# A nanobody against a RiboL-PSP-HEPN domain-containing protein, swap by swap

The target, a RiboL-PSP-HEPN domain-containing protein from Pseudomonadota: MTNCFVATDEFLSSLDTIETVAQSLSSPAALKPSQLASTNAISCSIIVLLSGYFESYLKNIIKEHIESINDLNKPLTIIPLNMQLKHYSGGADALVSASKKDKKLKSTSISQDLTRRLGSLDQSKYYLAWESFANTKSNPGAETISMLFSGLEIEKGWNLINDLNKSHGRLDMFLTSFIEMRNVCAHTGRHQTPPSGADLLDYIDKFRTLGGCIDMAIGVRLAEFSQP

The starting nanobody: QVQLVESGGGLVQAGGSLRLSCAASGRTSSLFVMGWFRQAPGKEREFVAAIWLNGGITYYADSVKGRFTISRDNAKNTVYLQMNSLKPEDTAVYYCAAAKRGKYVYFPKYYDYWGQGTQVTVSS

The site joins the target's N-terminal stretch (Met1 to Asp9), a helical patch from Glu64 to Leu72, and a largely hydrophobic helix face running from Met216 into the tail at Pro228. Numbering is sequential along each chain and follows no antibody scheme.

All structures and outcomes here are computed, not measured. Each round is compared with the parent sequence, the best design so far.

## Round 1: p.Tyr106Glu

Tyr106, in the nanobody's CDR3 loop, rests against target Ser226, Gln227 and Pro228. Glutamate brings a large predicted loss. The complex can no longer be placed reliably, perhaps because a small, charged side chain cannot cover the tail as a ring does.

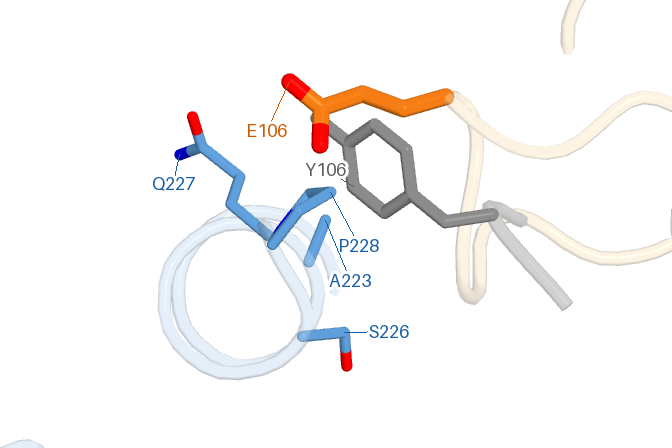
p.Tyr106Glu near target Ser226, Gln227 and Pro228, with the old side chain gray, the new one orange and target residues blue. The close-ups each come from a single predicted structure, whose polar contacts are dashed; the text counts only contacts that most of the models share.

## Round 2: p.Arg101Thr

Arg101 in CDR3 forms a salt bridge with target Asp9, touches Val6 and hydrogen-bonds to the Asn3 backbone. The swap is a predicted loss. Threonine bonds to the target's Cys4 backbone instead, and binder Lys100 loses its bond to target Thr2. Arginine's reach and charge probably both matter.

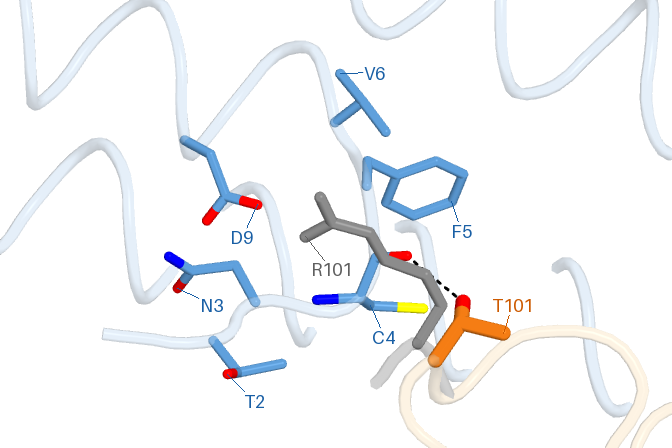
p.Arg101Thr beside target Asn3, Cys4, Val6 and Asp9.

## Round 3: p.Phe107Leu

Phe107 in CDR3 lies against target Ser226. With leucine the prediction is essentially unchanged, and the parent sequence stays. Leucine only grazes target Leu72 and Ser226, suggesting that the ring contributes little.

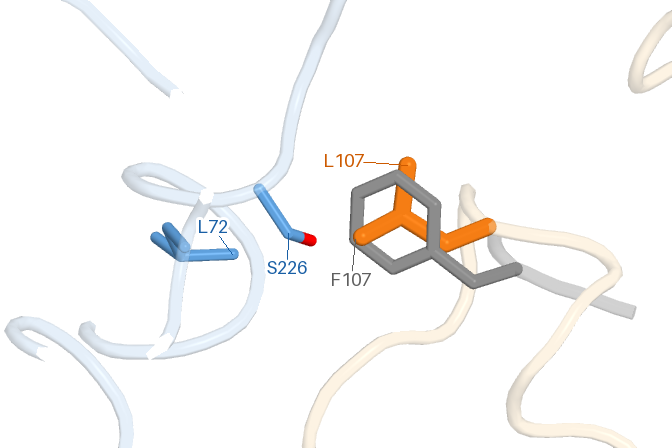
p.Phe107Leu beside target Leu72 and Ser226.

## Round 4: p.Ala99Gly and p.Tyr104His

In CDR3, Ala99 has no lasting target contact, while Tyr104 touches target Ser68 and Leu72 and bonds to the Ser68 backbone. Together the swaps give a predicted gain, and both are carried forward.

His104 keeps those contacts and adds target Leu222 and Ser226, while Gly99 stays out of the interface. Binder Arg101 now touches target Phe5, and binder Tyr110 bonds to target Asp71. The smaller ring may fit better between the helices, but this round cannot divide the credit.

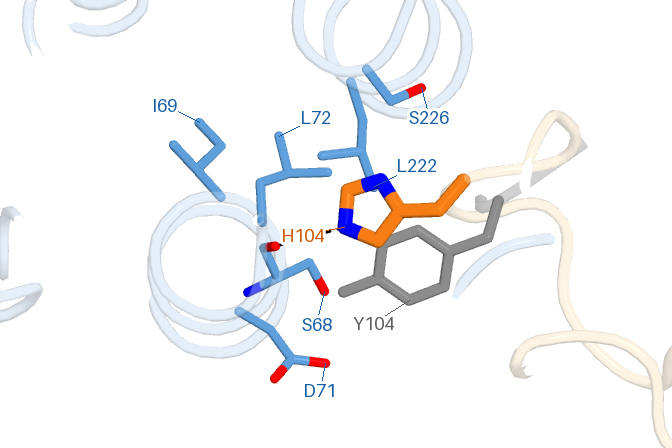
p.Tyr104His among target Ser68, Leu72, Leu222 and Ser226.

## Round 5: p.Tyr110Lys

Tyr110 in CDR3 hydrogen-bonds to target Asp71. A large predicted loss follows the swap. Despite its complementary charge, lysine finds no stable partner. The rigid ring probably holds a donor in place as a flexible chain cannot.

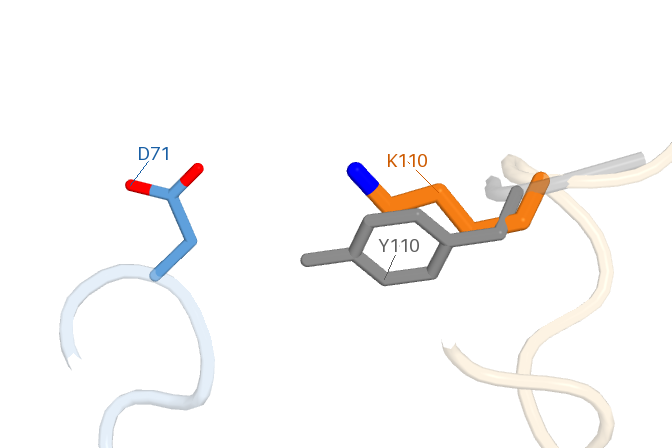
p.Tyr110Lys near target Asp71.

## Round 6: p.Phe107Leu

Binder Phe107 still touches target Ser226, now in a parent sequence carrying Gly99 and His104. Leucine yields a predicted gain and is kept. It holds the Ser226 contact, while binder His104 gains a hydrogen bond to that serine and binder Arg101 touches target Cys4. The same swap was neutral earlier, so its value seems to depend on the surrounding loop.

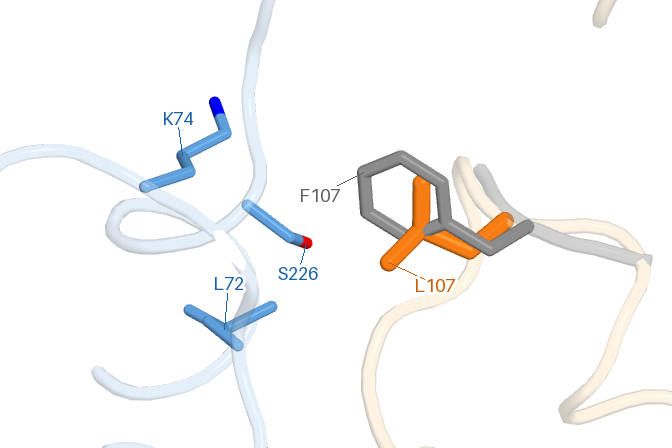
p.Phe107Leu near target Leu72, Lys74 and Ser226.

## Round 7: p.Ser29Asn and p.Trp52Phe

Ser29 in CDR1 brushes target Met1 and Thr2, and Trp52 in CDR2 covers target Cys4, Met216, Gly219 and Val220. The pair produces a predicted loss. Asn29 makes backbone hydrogen bonds with target Met1 and Thr2, but Phe52 retains only Met216. Reduced hydrophobic coverage is a plausible cause, though neither swap is tested alone.

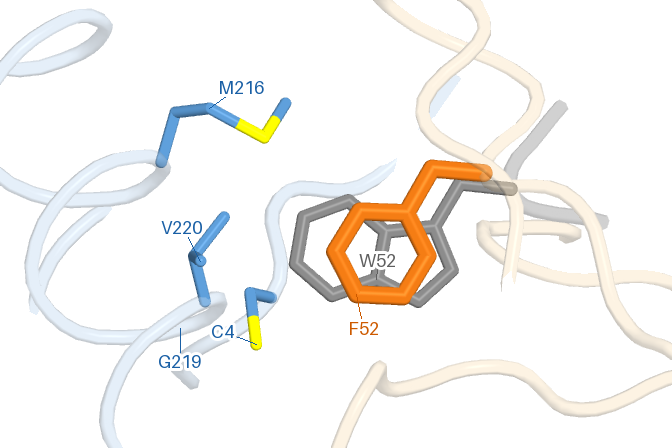
p.Trp52Phe against target Cys4, Met216, Gly219 and Val220.

## Round 8: p.Ile57Asp

Ile57 in CDR2 leans on target Met216. The result is a large predicted loss. Aspartate only skims target Met216 and Val220, and this greasy surface probably offers nothing to replace the water around a carboxylate.

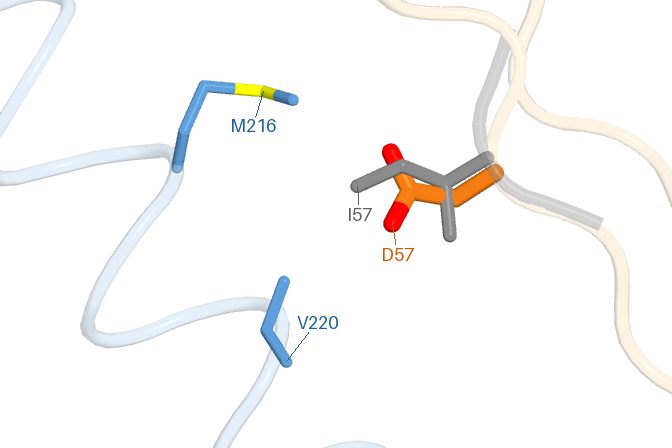
p.Ile57Asp beside target Met216 and Val220.

## Round 9: p.Gly102Ala

Gly102 in CDR3 makes glancing contact with target Cys4. Adding a methyl group causes a large predicted loss. Alanine touches Cys4 just as lightly, and binder Arg101 loses target Phe5. These contacts hardly explain so large an effect; the loop may need a backbone shape that favors glycine.

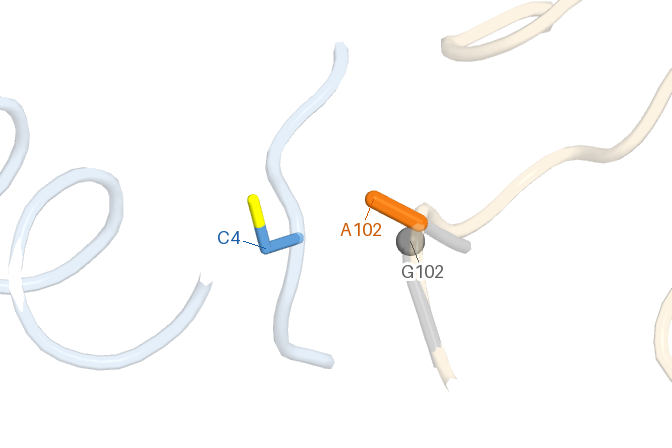
p.Gly102Ala beside target Cys4.

## Round 10: p.Ser29Asp and p.Arg101Leu

Binder Ser29 lightly touches target Met1 and Thr2, while binder Arg101 engages target Asn3 through Val6 and pairs with Asp9. The swaps lead to a large predicted loss, with no dependable model of the complex. Leucine can supply neither the salt bridge nor side-chain hydrogen bonds, which fits round 2, although Asp29 may contribute too.

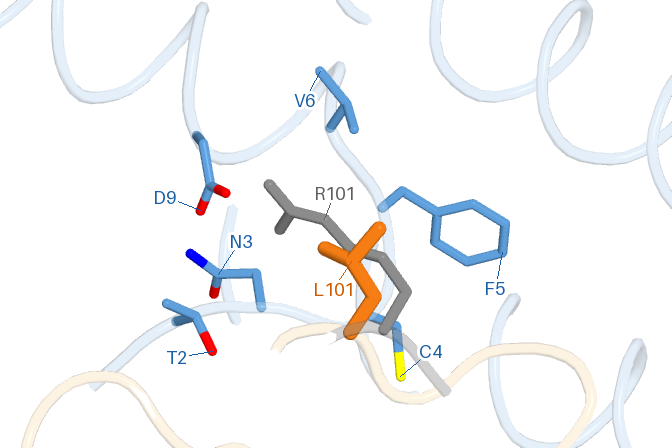
p.Arg101Leu beside target Asn3, Cys4, Phe5, Val6 and Asp9.

## Round 11: p.His104Tyr

Binder His104 contacts target Ser68, Leu72, Leu222 and Ser226, hydrogen-bonding to Ser226 and the Ser68 backbone. Restoring tyrosine gives a large predicted loss. It keeps Ser68 and Leu72, even adding a bond to Ser68, but gives up the C-terminal helix. This isolates histidine's value in the current parent sequence, probably as a bridge between helices.

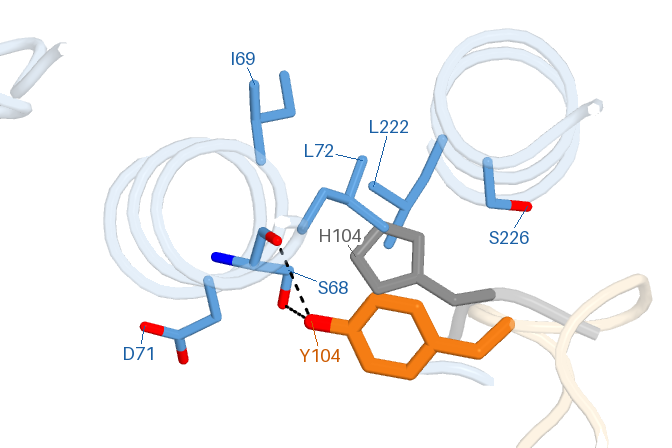
p.His104Tyr among target Ser68, Leu72, Leu222 and Ser226.

## Round 12: p.Lys103Tyr

In the parent sequence, Lys103 of CDR3 rests on target Ser68 and Leu222. Tyrosine delivers a predicted gain and is carried forward. It lies against target Phe5, Glu64 and Leu222 and hydrogen-bonds to Glu64, while binder Arg101 adds a bond to the target's Phe5 backbone. A ring with a polar tip appears to suit this partly hydrophobic, partly acidic spot.

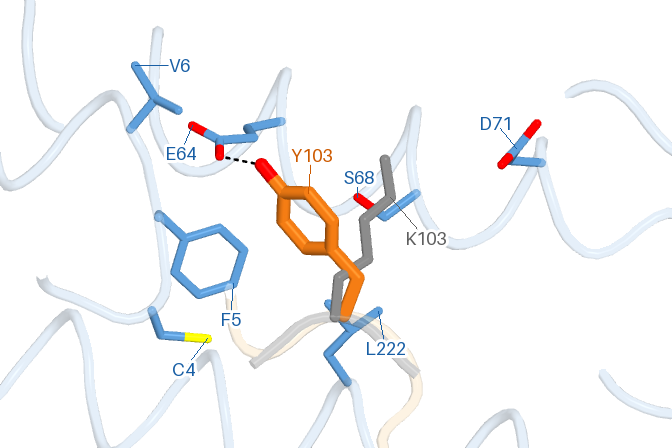
p.Lys103Tyr among target Phe5, Glu64, Ser68 and Leu222.

## Round 13: p.Trp52Leu and p.Tyr106Thr

Binder Trp52 covers target Met216, Gly219 and Val220, and binder Tyr106 meets target Gln227 and Pro228. Replacing both ends in a large predicted loss, and no trustworthy docking emerges. Each position probably needs its broad ring, but their shares cannot be separated.

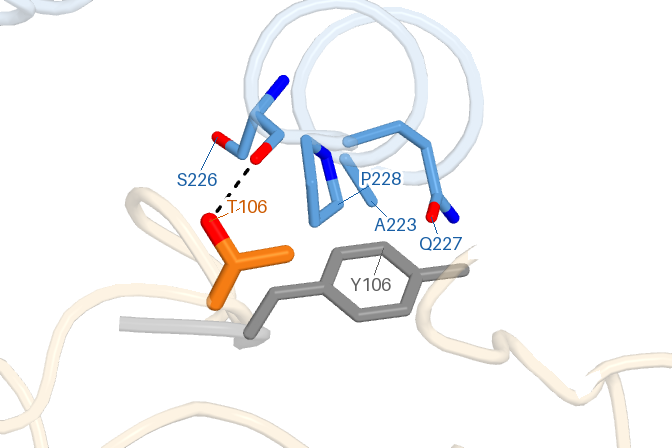
p.Tyr106Thr near target Ala223, Ser226, Gln227 and Pro228.

## Round 14: p.Trp52Thr and p.Arg101Trp

Binder Trp52 covers the same helix face, while binder Arg101 holds target Asn3, Phe5, Val6 and Asp9. The outcome is a large predicted loss, and the nanobody's placement becomes uncertain. Threonine is probably too small for the helix face, and tryptophan cannot form the salt bridge. Either or both could be responsible.

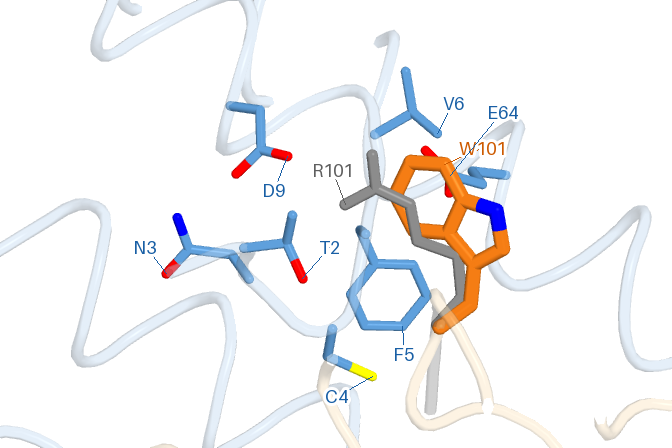
p.Arg101Trp, laid onto the parent sequence's pose, near target Asn3, Phe5, Val6 and Asp9.

## The resulting design

The best design comes from round 12. It carries p.Ala99Gly, p.Lys103Tyr, p.Tyr104His and p.Phe107Leu, and shows a large predicted gain over the start, with a confidently modelled interface.

Its sequence: QVQLVESGGGLVQAGGSLRLSCAASGRTSSLFVMGWFRQAPGKEREFVAAIWLNGGITYYADSVKGRFTISRDNAKNTVYLQMNSLKPEDTAVYYCAAGKRGYHVYLPKYYDYWGQGTQVTVSS

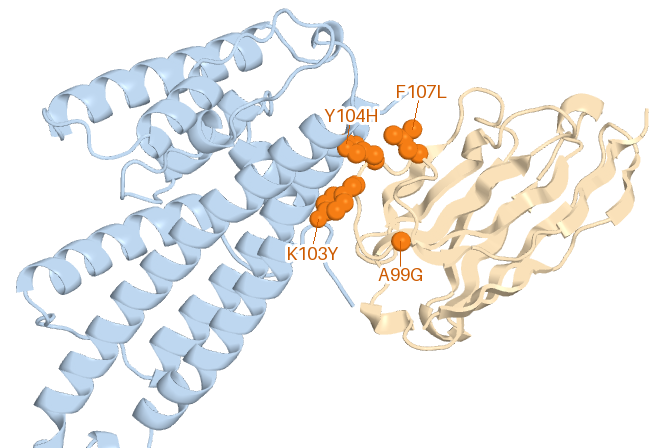
The final complex, with the target pale blue, the binder pale orange and side chains that differ from the start as orange spheres.

## What this target wants

The predictions favor a CDR3 that ties the three parts of the site together. Binder position 101 suits a long, positive arginine that reaches target Asp9 and the N-terminal backbone, followed by glycine at 102. Tyrosine at 103 meets target Phe5, Glu64 and Leu222, and a compact histidine at 104 links target Ser68 to Ser226. Leucine is favored at 107 once Gly99 and His104 are present. Binder tyrosines at 106 and 110 hold the target's tail and Asp71, respectively.

In CDR2, the models prefer a broad tryptophan at 52 and a hydrophobic isoleucine at 57, both over target Met216.

They disfavor acidic side chains at binder positions 57 and 106, lysine at 110, tyrosine at 104, and even one added methyl at 102. Every design that replaces Arg101 or Trp52 shows a predicted loss, although Trp52 is only ever changed alongside another residue.